Q: A tyrosine sits among phenylalanines and glutamates on a helical face of Bacillus phytoene synthase. How does a 93-residue minibinder meet that surface?

The target is: MTEYETCAQLAEAHFPLYKRTFSSLPPKNRRAAWAVLALFHEADRLDVQELGGFEQAAQDFLNGARADGFLWEALADVRQQFALEEEPLREFIAGQISDREKVTYQEFDDLLMYAGQTGGALGLLLLPVCARRNQEKLRHAAVSLGAAIQLTRVLLGVHTDERAKKRLPRQVMKQFGYTEEELESHTVNKAFMNVWEYIAFEAEAYFEEASEELELFPLYSRPAVTGLLAHYRSELGDMRQRLSQA

The starting binder is: MKKWIKFIEERKNNGEAYVILGFALRFSKEDIPESVFVRFRKGKIKAKVLKDGKISELTEEEIENPDLVEAEFAREFLKEALEIIKKYEEKNK

Predicted starting complex, target first:
């Protein structure tokens, strides 16, 4: 009980949209969703050395050794109730470690890998919470929505989050003539808009893929999944409008 | 000071591959009048044009008939992108 309360508090503090969106789920499902969000938060705040310990804790959890600390106690209950997949958790942690090992992102494929390993894997962790049935048919939508959200978060954070800045692929920046100095000064010029829209075009592709399968989600989760998708598409469009007026 | 920027990227998402292409006409850092972004996936082509700070999605009619595209340089780049996609499809039959 108190472990789930801690997860809910972290979700409220750091992901209020997700917290609110998943509030429409049945009580057991929404607590489980908030616990998976807490997993994201607890990993996301760690540096590479701290992630070594987190990786070990996740491995112990997957081996059934113990439930130690609020996060792993909550996730142990989630696993019992929803049969969480092991591979997405491993992939998620691998993506977090890979991200911290990078000073900057060079190729667009590096960014897409990050989005898939962190966002897509998180989508697969949430999938059994959001869909008891049809999971095989819904895997593509879960991965695509998660990846789309991660790409969108990079685009929304480019001027406010140093880790979003490092994730902009430098080869794409070079191809449009956008420099590190311009990125550091938050310059919004035509080169920046090309870099931004090139990445946004990929995020939009993932949103389109996810939207094709929304009707396969059960009624108890469809509003939450649909609302999450619609919100981030709207945020992307709003940011596009703000950048075009600068 | 014309510069072409294009990518041919094969990506997988749950076992599906697709191609992303991007083209930009550039006179200077502050004078990029037109860009076109093209995606080929599941046999479908989607394209967007960035012109004068405004993004617009091309219609299926414009993609099938690029001469309908009003943005002069994006039209020519779209024609090139369509040829690249055609060759990609032939290679991967």
């Amino acid at each position: 009980m108190t472990e789930y309360e801690t997860c809910a508090q972290l979700a409220e503090a750091h992901f209020p949209l997700y917290k609110r969106t998943f509030s429409s789920l049945p009580p057991k499902n929404r607590r489980a969703a908030w616990a998976v969000l807490a997993l994201f938060h607890e990993a996301d705040r760690l540096d590479v050395q701290e992630l070594g310990g987190f990786e070990q804790a996740a491995q112990d959890f997957l081996n059934g050794a113990r439930a130690d600390g609020f996060l792993w106690e909550a996730l142990a209950d989630v696993r019992q109730q929803f049969a969480l997949e092991e591979e997405p958790l491993r992939e998620f942690i691998a993506g977090q470690i890979s991200d911290r090992e990078k000073v900057t992102y060079q190729e667009f494929d590096d960014l897409l890998m990050y989005a898939g390993q962190t966002g897509g894997a998180l989508g697969l962790l949430l999938l059994p919470v959001c869909a008891r049935r049809n999971q095989e048919k819904l895997r593509h939508a879960a991965v695509s929505l998660g990846a789309a959200i991660q790409l969108t978060r990079v685009l929304l954070g480019v001027h406010t989050d140093e880790r979003a800045k490092k994730r902009l692929p430098r080869q794409v920046m070079k191809q449009f003539g956008y420099t590190e100095e311009e990125l550091e000064s938050h310059t919004v010029n035509k080169a920046f808009m090309n870099v931004w829209e090139y990445i946004a075009f990929e995020a939009e592709a993932y949103f389109e893929e996810a939207s094709e399968e929304l009707e396969l989600f059960p009624l108890y989760s469809r509003p939450a999944v649909t609302g999450l998708l619609a919100h981030y598409r709207s945020e992307l469009g709003d940011m596009r409008q703000r950048l075009s007026q600068a | 000071m014309k510069k072409w920027i294009k990518f041919i990227e094969e990506r997988k998402n749950n076992g599906e591959a697709y191609v992303i292409l991007g083209f930009a006409l550039r006179f200077s850092k502050e004078d990029i009048p037109e860009s076109v972004f093209v995606r080929f996936r599941k046999g479908k082509i989607k394209a967007k044009v960035l012109k004068d700070g405004k993004i617009s999605e091309l219609t299926e009619e414009e993609i099938e008939n690029p001469d309908l595209v009003e943005a002069e340089f994006a039209r020519e780049f779209l024609k090139e992108a369509l040829e690249i996609i055609k060759k990609y499809e032939e290679k991967n039959k």

A: Mostly with its strands. Binder F7, I20 and F37 surround that tyrosine, target Y198, while binder R39, R41, K42 and K48 pair with target glutamates. All structures and binding effects here are model predictions, and experiments might show something different. Each mutant is built on and compared with the incumbent, the best design so far.

Q: What does F37L/I55F do, in binder strands 3 and 5?

A: It ranks lower. Leucine keeps target Y198 and F201 but loses E197, and phenylalanine at 55 loses target R240. The pose shifts, and binder I32 leaves target A191. Either mutation could be responsible.

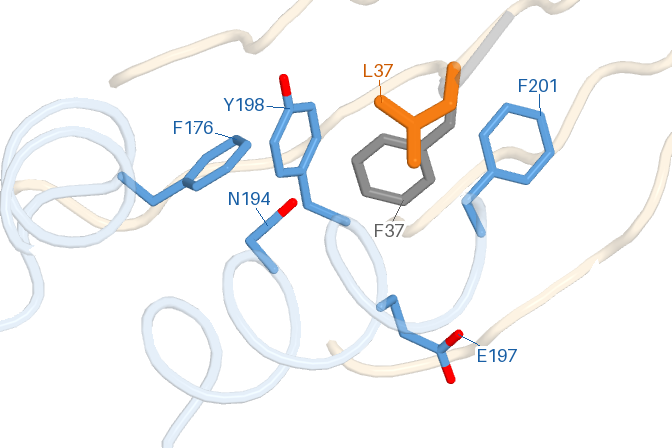
F37L beside target E197, Y198 and F201, with the old side chain gray, the new one orange and target residues blue. The close-ups each come from a single predicted structure, whose polar contacts are dashed; the text counts only contacts that most of the models share.

Q: And K29Y/L50S, in a loop and strand 4?

A: Predicted affinity falls sharply, with no reliable pose. Binder K29 only grazes the target, whereas L50 rests against target M193, N194 and E197, so losing leucine's nonpolar bulk is the likelier cause.

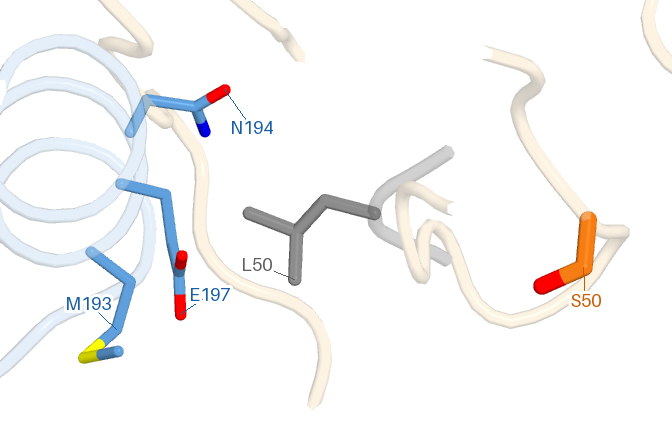
L50S laid onto the earlier pose, near target M193, N194 and E197.

Q: What about R41K in strand 3?

A: The ranking barely moves. Lysine gives up the hydrogen bond to target H140 but keeps the salt bridge with E209, suggesting that positive charge is enough here. The incumbent stays.

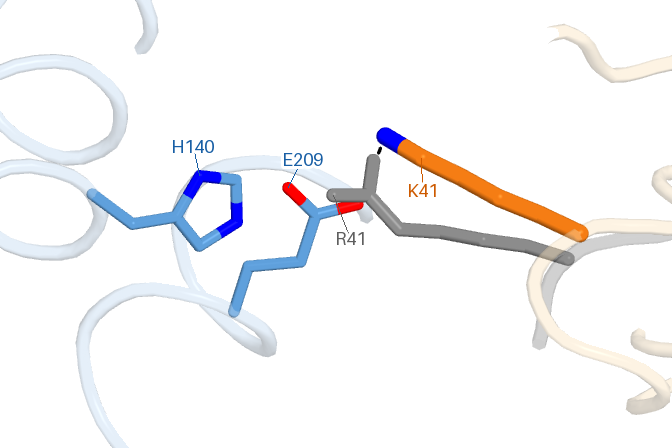
R41K with target H140 and E209.

Q: How does F7N/R26Y fare, in strands 1 and 2?

A: It is expected to be a far weaker binder, and cannot be placed with confidence. Asparagine removes a ring that lies against target Q175 and Y198, while binder R26 only brushes target K174 through G177. Lost packing is plausible, but the mutations are not separated.

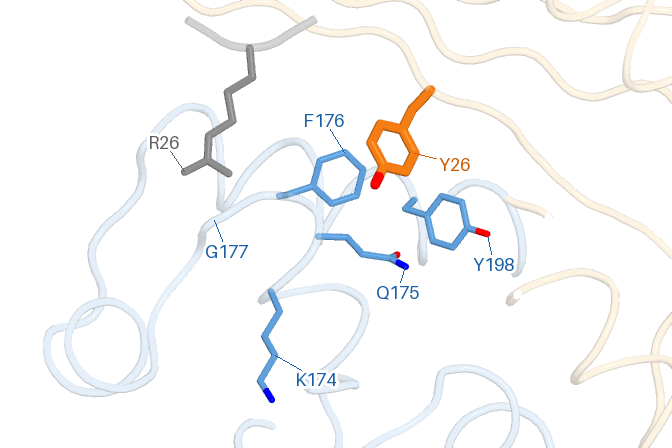
R26Y laid onto the earlier pose, near target K174, Q175, F176 and G177.

Q: What happens with L50A alone?

A: The modelled interface deteriorates severely, leaving no dependable pose. Alanine is nonpolar but short, so leucine's reach toward target M193, N194 and E197 seems to matter. That also fits the serine mutant.

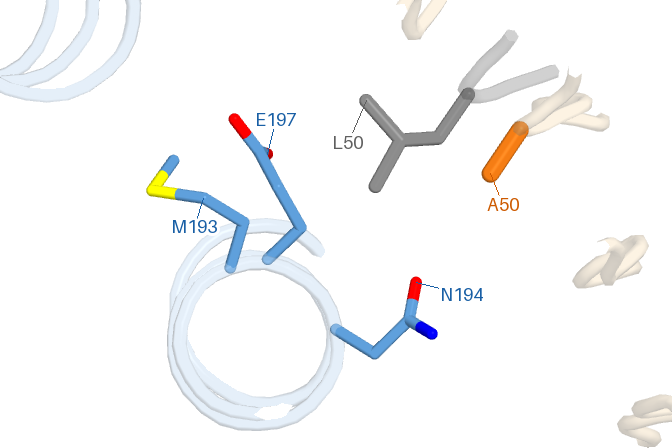
L50A facing target M193, N194 and E197.

Q: And K29Y by itself?

A: Predicted affinity is essentially unchanged, so it is not kept. Tyrosine hydrogen bonds to target T179, E182 and the G177 backbone, yet these new contacts bring no evident benefit. This points further to L50S as the damaging half of the earlier pair.

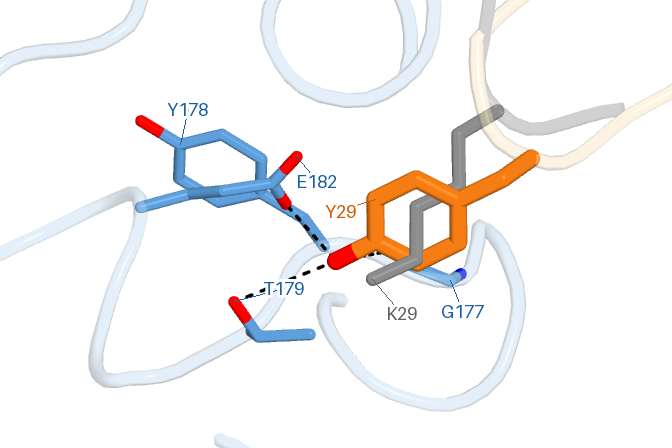
K29Y with target G177, T179 and E182.

Q: What comes of I5K/K42N, in strand 1 and a loop?

A: It ranks about level, and the incumbent stands. Position 5 loses target F176, and position 42 trades a salt bridge with target E212 for a hydrogen bond to E209. The pose shifts, and neither original contact appears essential.

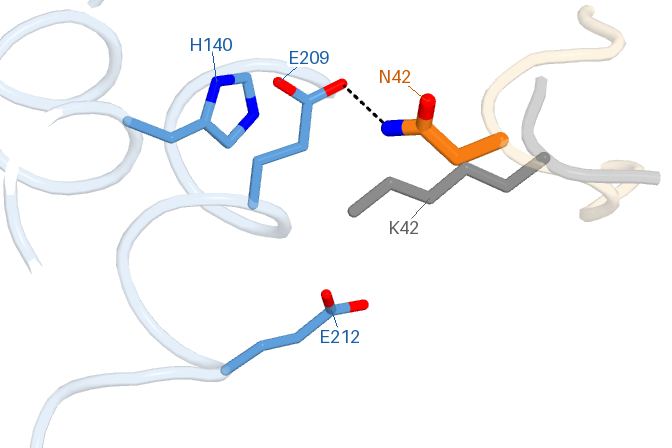
K42N near target H140, E209 and E212.

Q: Does K48R in strand 4 change anything?

A: The modelled interface is about as good, and lysine stays. Arginine still lies against target F201, near the like-charged R240. It loses the salt bridge to target E204 at no apparent cost.

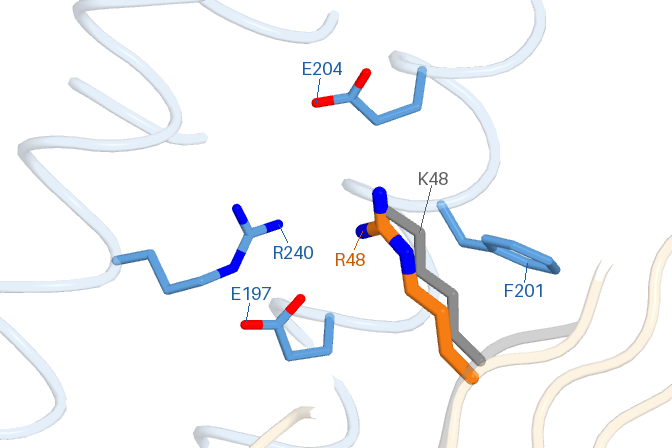
K48R among target E197, F201, E204 and R240.

Q: What about R11F in strand 1?

A: It is predicted to destabilize the complex greatly, and no trustworthy pose emerges. Arginine leans on target F108, with acidic D109 and E202 nearby. A flexible, positive side chain may suit that mixed patch better than a rigid ring.

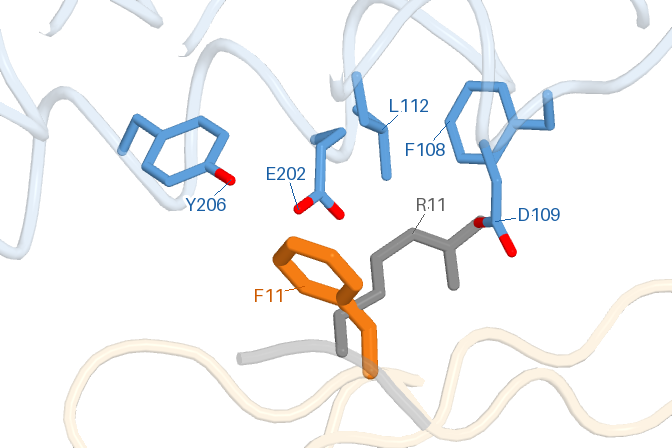
R11F beside target F108, D109, L112 and E202.

Q: And R11Y/V38P, with the second mutation in strand 3?

A: This ranks far lower, again without a convincing pose. Tyrosine may repeat phenylalanine's problem. Binder V38 hardly reaches target F201, but proline removes a backbone hydrogen bond donor and could distort the strand.

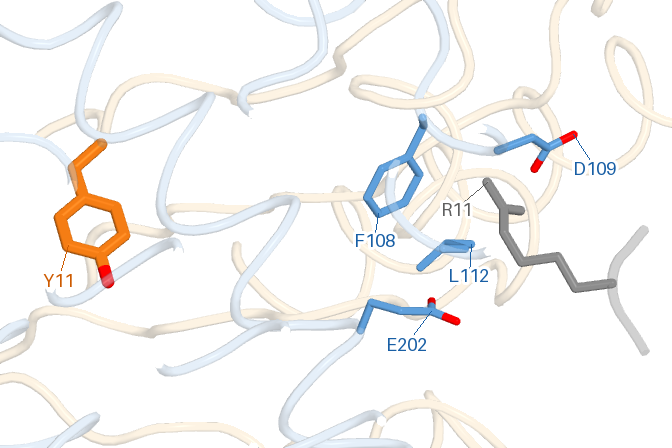
R11Y laid onto the earlier pose, near target F108, D109, L112 and E202.

Q: How does E9D/I20L do, in strands 1 and 2?

A: Predicted affinity rises, making this the new incumbent. The shorter aspartate hydrogen bonds to target Y198, which glutamate only skims. Leucine gives up target E202, packs against F108, Y198 and F201, and forms a backbone hydrogen bond with Y198. Aromatic neighbours probably suit it better than an acid does, though either mutation could supply the gain.

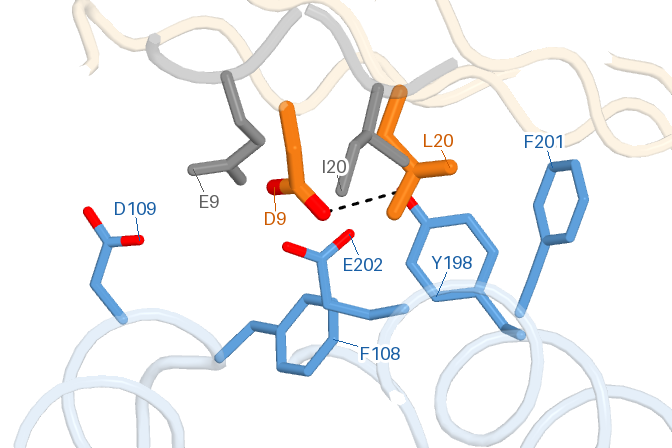
I20L and E9D with target F108, Y198, F201 and E202.

Q: What does F7L/I55V do on that background?

A: The modelled interface improves, and both mutations carry forward. Leucine keeps target Q175, F176 and Y198 and adds V172, so position 7 apparently needs no ring. Valine retains target E197 and R240, while binder K48 gains a salt bridge and a hydrogen bond with E197. The credit cannot be divided.

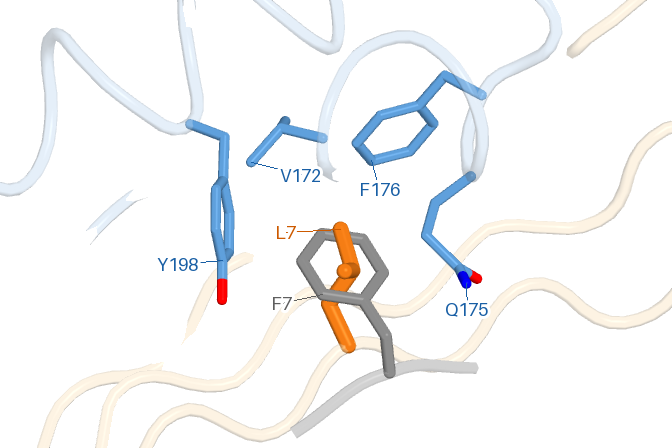
F7L among target V172, Q175, F176 and Y198.

Q: And G22L/I32F, in strand 2 and a loop?

A: That is expected to be a weaker binder. Leucine finds no lasting contact where glycine just reaches target Y198. Phenylalanine adds a backbone hydrogen bond with target K190 but loses A191. Binder L20 also loses target F108 and its hydrogen bond with Y198, so the added bulk may unsettle the central packing.

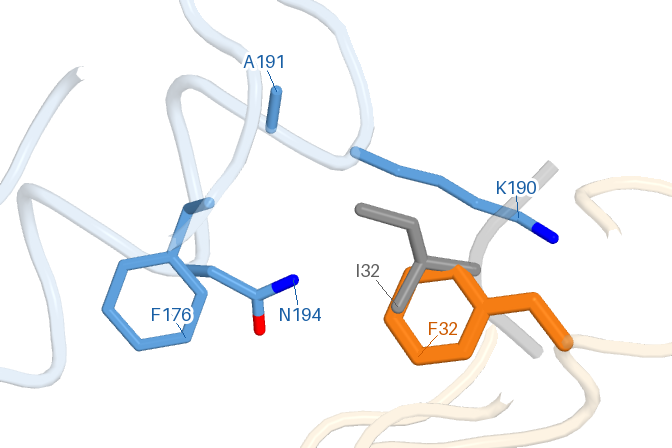
I32F near target F176, K190, A191 and N194.

Q: What about K87E, in binder helix 2?

A: It is predicted to stabilize the complex and joins the incumbent. Neither side chain has a steady target contact. Elsewhere, binder D9 gains target F108 and binder R11 gains target L112, while binder Y18 loses target E202. Any effect seems indirect, and the contacts do not clearly explain it.

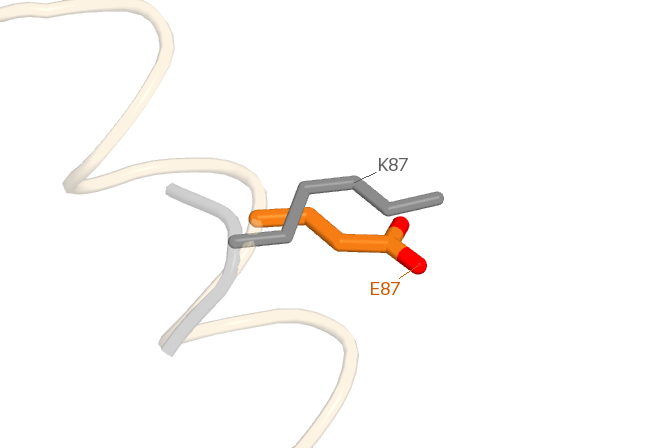
K87E, with no target residue close enough to draw.

Q: How does K12E/L21I fare, in strands 1 and 2?

A: Predicted affinity falls steeply. Neither new residue holds onto the target, and the original L21 merely grazes target Y198. Binder L7 loses target V172, and binder L20 its hydrogen bond with Y198. The sheet may sit differently, but the size of the drop is unexplained.

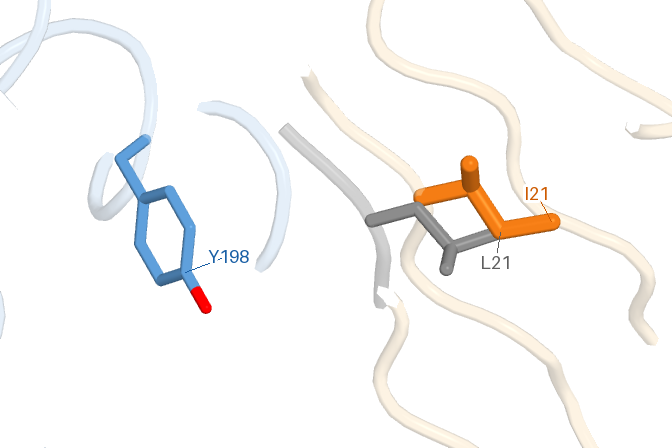
L21I with target Y198.

Q: What does A71D do, in a binder loop?

A: It ranks much lower, although neither residue engages the target. Binder L7, D9 and K46 lose target V172, F108 and E208 respectively, while other contacts form. The new charge might disturb the binder's own fold.

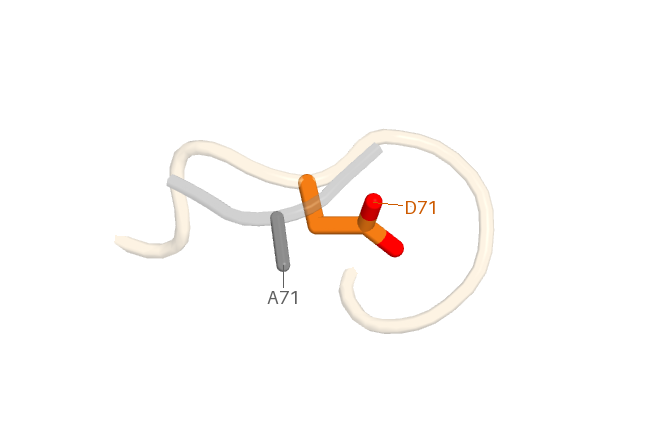
A71D, with no target residue within drawing range.

Q: And the combination K12E/A71D?

A: The modelled interface deteriorates badly. Both positions stay off the target, yet binder L7 and D9 lose the same partners, and R11 loses its salt bridge to target E202. A71D alone produces a large drop, so the role of K12E remains uncertain.

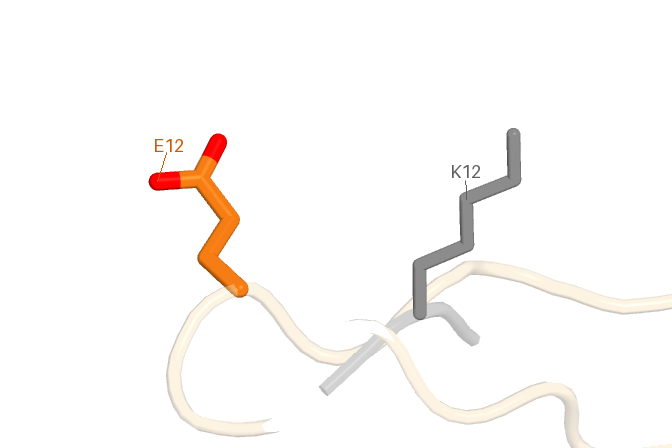
K12E, with the old binder laid onto the new pose and no target residue nearby.

Q: What happens with A17P in strand 2?

A: Predicted affinity falls. Neither residue makes a lasting target contact, but strand 1 changes partners: binder I5, L7 and D9 lose target F176, V172 and F108 respectively, despite other gains at L7 and R11. Proline may strain the sheet.

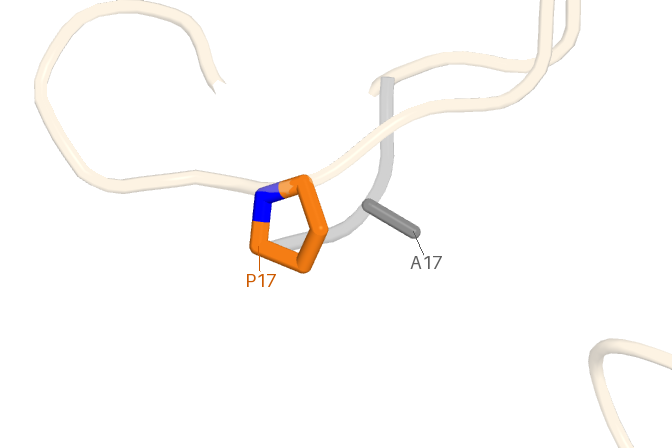
A17P, with no target residue near enough to show.

Q: Which design comes out best overall?

A: The one carrying F7L/E9D/I20L/I55V/K87E. It is expected to be a far stronger binder than the start, and its interface is modelled with confidence.

Its sequence is: MKKWIKLIDERKNNGEAYVLLGFALRFSKEDIPESVFVRFRKGKIKAKVLKDGKVSELTEEEIENPDLVEAEFAREFLKEALEIIKEYEEKNK

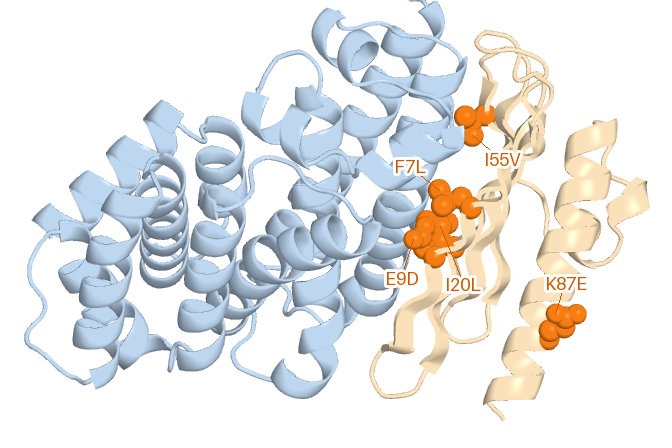
The whole final complex, with the target pale blue, the binder pale orange and the mutated side chains as orange spheres.

Q: So what does this target want from a binder?

A: The predictions favor a sheet with a nonpolar centre, where binder L7, L20 and F37 surround target Y198, and the latter two also cover F201. Beside them, binder position 50 appears to need leucine's bulk against target M193 and N194. Short side chains at D9 and V55 fit too, though each arrives with another mutation.

Around that centre, they favor positive side chains facing target acids: binder R11 with E202, R39 with E208, R41 with E209, and K48 with E197 and E204. Lysine and arginine both serve at 41 and 48, while extra hydrogen bonds at 29 add nothing evident.

They disfavor small residues at 50, aromatic ones at 11, proline at 17 and aspartate at 71. Paired mutations also cast doubt on asparagine at 7, leucine at 37 and added bulk at 22, 32 or 55. Even positions away from the target deserve care, since predicted affinity moves in both directions there.